The starting design is a nanobody set against a DUF3368 domain-containing protein. Its framework, CDR1 and CDR2 gather around the target's helical Leu125 and Leu126, with binder Asp33 forming a salt bridge to target Lys122. CDR3 reaches toward the target loop from Lys112 to Val114. All structures and binding effects here are computed, not measured.

Target sequence: MPVVSDSTPLIHLAKIDRLELLREFFGEIIIPEAVYRECVLEGGNSEDALAIKNAKWIKVEKISDEKLKRALMLELDEGESEAIVLAIERNAELILIDDYDGREVARALGLKVVGTIGILLKAKLLGKIKSLREELERLKATGFWLSEEFYERILKETGEL

Starting nanobody: QVQLQESGGGLVQAGGSLRLSCAASGTTLSSRDQGWYRQAPGKEREFVATILPNGKTNYADSVKGRFTISRDNAKNTVYLQMNSLKPEDTAVYYCAVIKILDDLQPYWGQGTQVTVSS

Residues are numbered sequentially along each chain, not by an antibody scheme. Edits are always to the binder, and the template is the best design so far.

## Positions 101 and 104

What do Leu101Ala and Leu104Glu do in CDR3? The prediction is about level, so the template stays. Leu101 rests on target Lys112 and Leu104 on target Gly118 and Leu121, while their replacements only graze the surface. Neither leucine seems essential in this version of the loop.

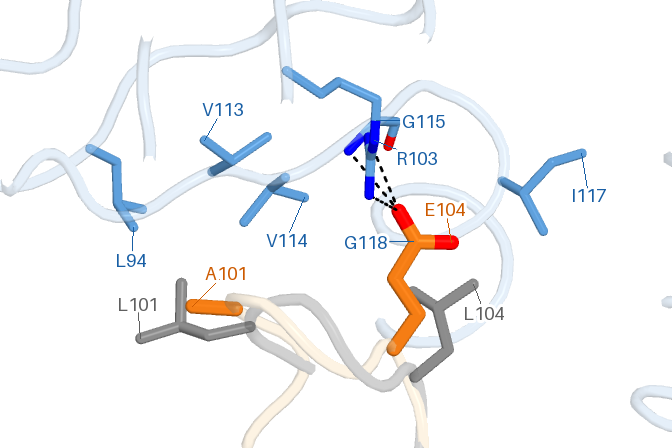
Leu101Ala and Leu104Glu near target Val113, Val114 and Gly118, with old side chains gray, new ones orange and target residues blue. Here and below, any dashes link polar atoms that lie close in one sampled model; the description keeps to bonds found in a majority of the models.

## Positions 33, 98 and 102

How does the design take Asp33Glu, Ile98Ala and Asp102Val? The modelled interface deteriorates sharply, and the variant finds no reliable placement. In the template, the aspartates pair with target Lys122 and Arg107, and Ile98 covers target Leu125 and Leu126. Charge pairing and hydrophobic cover are altered together, so no single edit can be blamed.

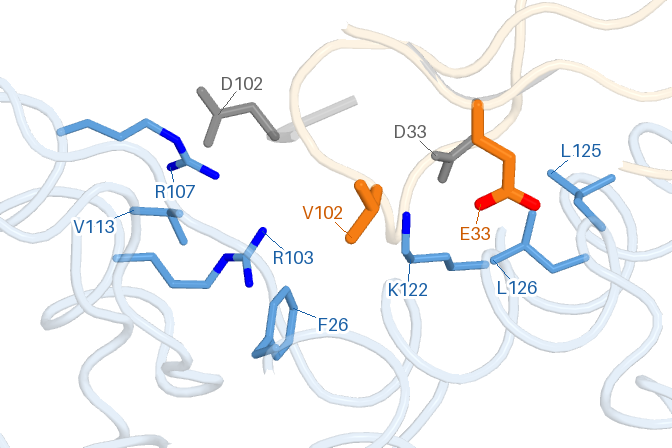
Asp102Val and Asp33Glu laid onto the template's pose, near target Arg107 and Lys122.

## An edit in each CDR

What follows from Asp33Gly, Asn58Leu and Leu101Asn? The variant falls far behind in the prediction, with its position on the target uncertain. Glycine cannot make the salt bridge to target Lys122, and leucine lacks the amide with which Asn58 can bond to the target's Leu126 backbone. Either loss could matter, as could a polar residue replacing Leu101 against target Lys112.

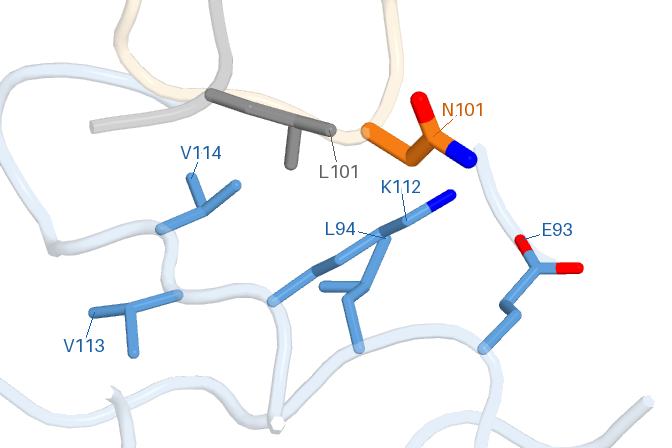
Leu101Asn laid onto the template's pose, near target Lys112 and Val113.

## Positions 33 and 50

How do Asp33Met and Thr50Leu fare? They give a much poorer predicted binder, with no dependable pose, and the starting design remains the template. Both original residues touch target Leu126. Larger hydrophobic groups may crowd it, and methionine offers target Lys122 no countercharge.

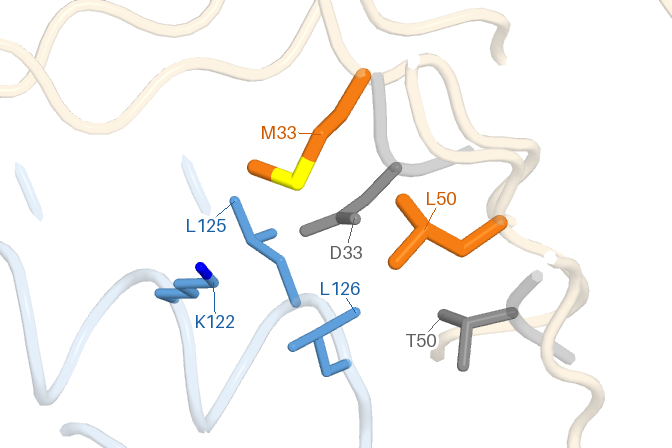
Asp33Met and Thr50Leu beside target Lys122, Leu125 and Leu126.

## Positions 103 and 104

What happens with Asp103Gly and Leu104Val in CDR3? The modelled interaction gets much stronger, and both edits enter the template. Asp103 has no lasting contact, whereas Gly103 makes a backbone hydrogen bond with target Val113. Val104 keeps the leucine's contacts with target Gly118 and Leu121 and adds Val114 and Lys122, which binder Ile100 gives up. A flexible glycine beside a compact hydrophobic residue probably lets the loop settle closer, though their shares cannot be separated.

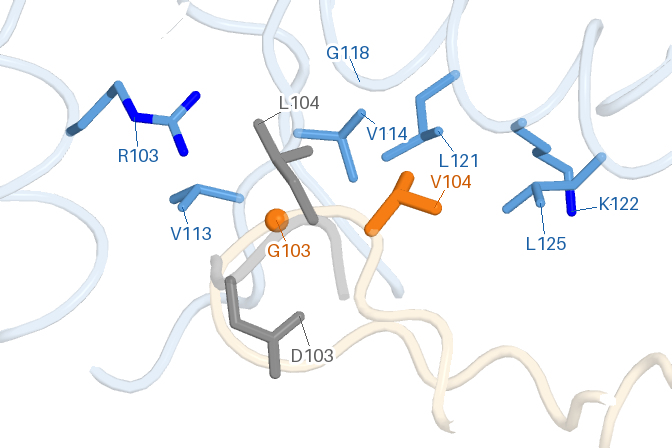
Leu104Val and Asp103Gly near target Val113, Val114, Gly118 and Leu121.

## Glycine at 101

What does Leu101Gly do alone? It comes out ahead in the prediction and is carried forward. The leucine only brushes target Lys112 and Val113, while glycine bonds backbone to backbone with Val113, and binder Ile100 regains target Lys122. Removing the side chain appears to bring the main chain within reach.

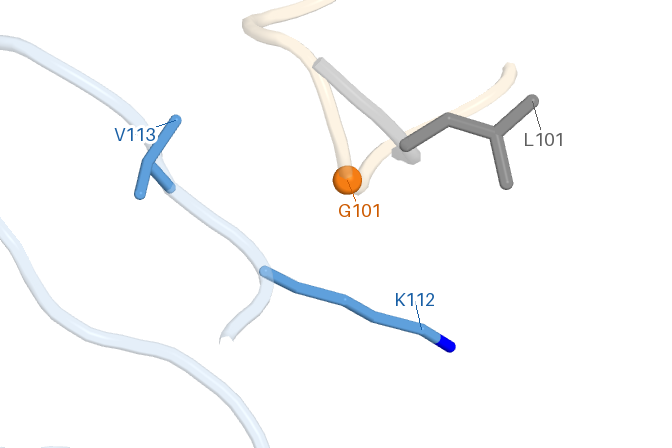
Leu101Gly beside target Lys112 and Val113.

## Threonine at 101

And Gly101Thr at the same spot? It underperforms in silico, so glycine stays. The backbone bond to target Val113 survives, but Ile100 slips off target Lys122. That bond alone therefore does not explain the preference for glycine; branched threonine may restrict the loop's shape.

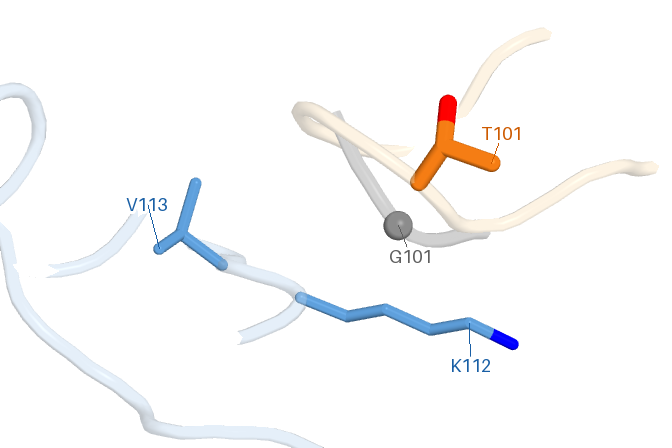
Gly101Thr beside target Lys112 and Val113.

## Glutamate at 104

What is the effect of Val104Glu? The modelled interaction gets far weaker. Valine nestles among target Val114, Gly118, Leu121 and Lys122, whereas glutamate holds no stable contact, and both Gly101 and Gly103 lose their bonds to target Val113. A charge probably suits this largely nonpolar patch poorly. Glutamate was tolerated here in the first trial, perhaps because that loop lacked the close fit that valine now supports.

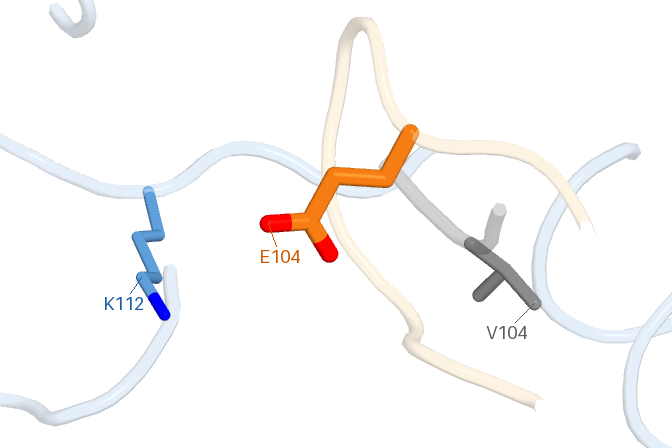
Val104Glu near target Lys112, with the old binder laid onto the new pose.

## Along CDR2

Do Thr50Val, Leu52Ala and Asn58Glu change anything? The variant performs about the same in silico, and the template is unchanged. Valine, shaped much like threonine, still meets target Leu126, but Ala52 falls away from it. Glu58 gives up the hydrogen bond to the Leu126 backbone and skims target Lys128. This edge looks tolerant, unless gains and losses cancel.

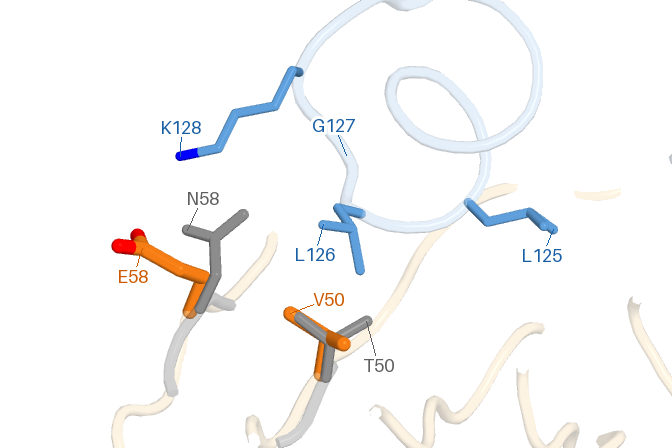
Asn58Glu and Thr50Val near target Leu126, Gly127 and Lys128.

## Positions 58, 100 and 101

What comes of Asn58Arg, Ile100Leu and Gly101Arg? The result is a far poorer predicted binder. Arg58 trades the bond to target Leu126 for contact with Gly127 and Lys128, bringing positive charges together. Leu100 lacks the isoleucine's packing on target Leu94 and Lys122, and Arg101 loses the backbone bond to target Val113. Repulsion and a displaced CDR3 may both contribute.

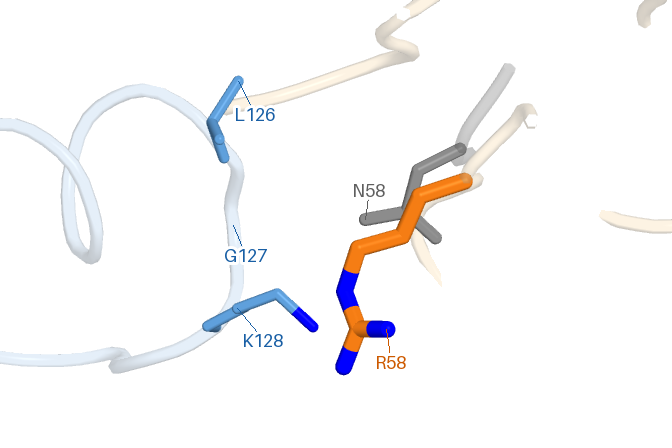
Asn58Arg beside target Leu126, Gly127 and Lys128.

## Positions 33 and 103

Where do Asp33Glu and Gly103Thr leave the design? It lands far behind in the prediction. Glu33 preserves the salt bridge to target Lys122 and the contact with Leu126. Thr103, however, only grazes the target's Arg103 and Val113, and neither it nor Gly101 bonds to the Val113 backbone. This points toward the threonine, although the longer acid may also carry a cost.

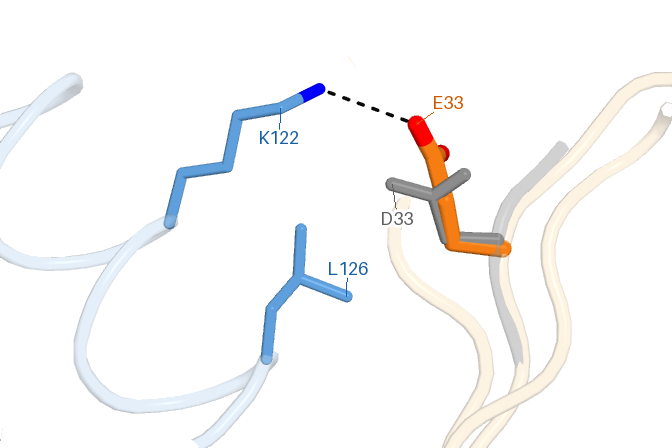
Asp33Glu beside target Lys122 and Leu126.

## Positions 56, 99 and 102

What about Lys56Arg, Lys99Ile and Asp102Asn? The modelled interface improves, and all three join the template. Position 56 in CDR2 and position 99 in CDR3 make no sustained target contact before or after. Asn102 rests against target Arg107 where aspartate formed a salt bridge, so that charge pair seems dispensable. The contacts do not explain the gain.

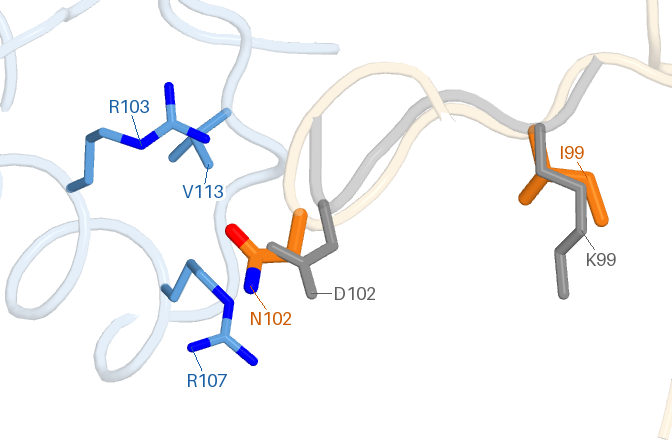
Asp102Asn and Lys99Ile, with target Arg103, Arg107 and Val113.

## Positions 33 and 98

How do Asp33Gln and Ile98Leu compare? They underperform by a wide margin in silico. Gln33 still touches target Leu126 but reduces the Lys122 salt bridge to a hydrogen bond. Leu98 keeps target Leu125 and also reaches Lys122, which binder Val104 no longer touches. The missing charge, the reshuffled packing or both may be responsible.

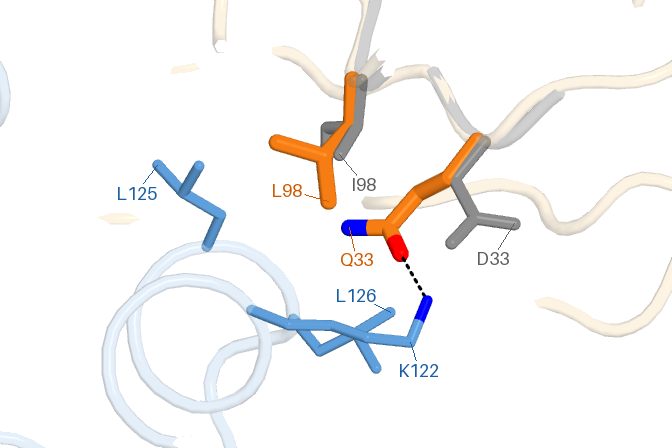
Asp33Gln and Ile98Leu near target Lys122, Leu125 and Leu126.

## Valine at 101, alanine at 104

What do Gly101Val and Val104Ala bring? The modelled interface deteriorates greatly. Val101 leans on target Lys112 instead of bonding to Val113, and Gly103 loses its Val113 bond too. Ala104 barely reaches target Gly118 and Leu121, while Ile100 moves onto part of the vacated patch. The loop seems to need its bulk at 104 rather than 101.

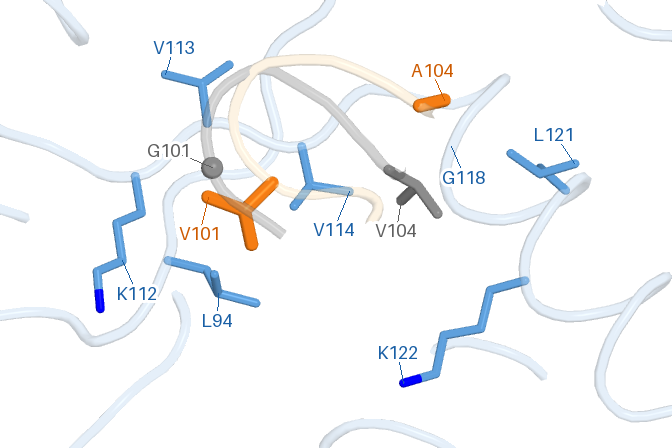
Val104Ala and Gly101Val near target Lys112, Val113, Gly118 and Leu121.

## Tyrosine at 100

What does Ile100Tyr do in CDR3? The modelled interaction gets weaker, and isoleucine stays. Ile100 lightly touches target Leu94, Lys112, Val114 and Lys122; tyrosine presses on all of them and hydrogen bonds to Lys122. Yet framework Arg45 loses its backbone bond to target Gly159, suggesting that the ring shifts the binder at a cost elsewhere.

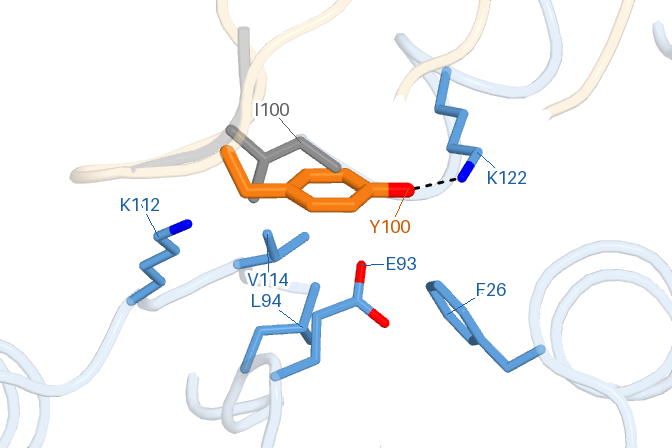
Ile100Tyr among target Leu94, Lys112, Val114 and Lys122.

## What this target wants

The best design carries Lys56Arg, Lys99Ile, Leu101Gly, Asp102Asn, Asp103Gly and Leu104Val. It is a much better predicted binder than the start, with a confidently modelled interface.

Final nanobody: QVQLQESGGGLVQAGGSLRLSCAASGTTLSSRDQGWYRQAPGKEREFVATILPNGRTNYADSVKGRFTISRDNAKNTVYLQMNSLKPEDTAVYYCAVIIIGNGVQPYWGQGTQVTVSS

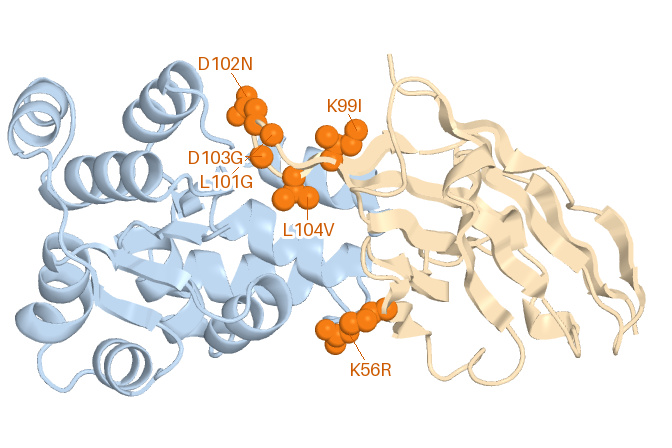
The final complex, with the target pale blue, the binder pale orange and side chains that differ from the start as orange spheres.

The predictions favor a CDR3 that lies close to the target, with glycines at 101 and 103 bonding to the Val113 backbone and a compact hydrophobic valine at 104 against target Val114, Gly118, Leu121 and Lys122. They also favor keeping Asp33 opposite target Lys122: every variant replacing it falls far behind, though always with other edits present.

Binder Tyr37, Phe47, Thr50, Ile98, Pro106 and Trp108 supply largely nonpolar cover for target Leu125 and Leu126, while Arg45 and Trp108 hydrogen bond to target Gly159 and Glu157. Of these, only positions 50 and 98 were varied. CDR2 allows some latitude, and position 102 can do without a charge.

In the close-fitting loop, the predictions discourage larger residues at 101 and 103, glutamate or alanine at 104, and tyrosine at 100. They also hint against a positive charge at 58, next to target Lys128.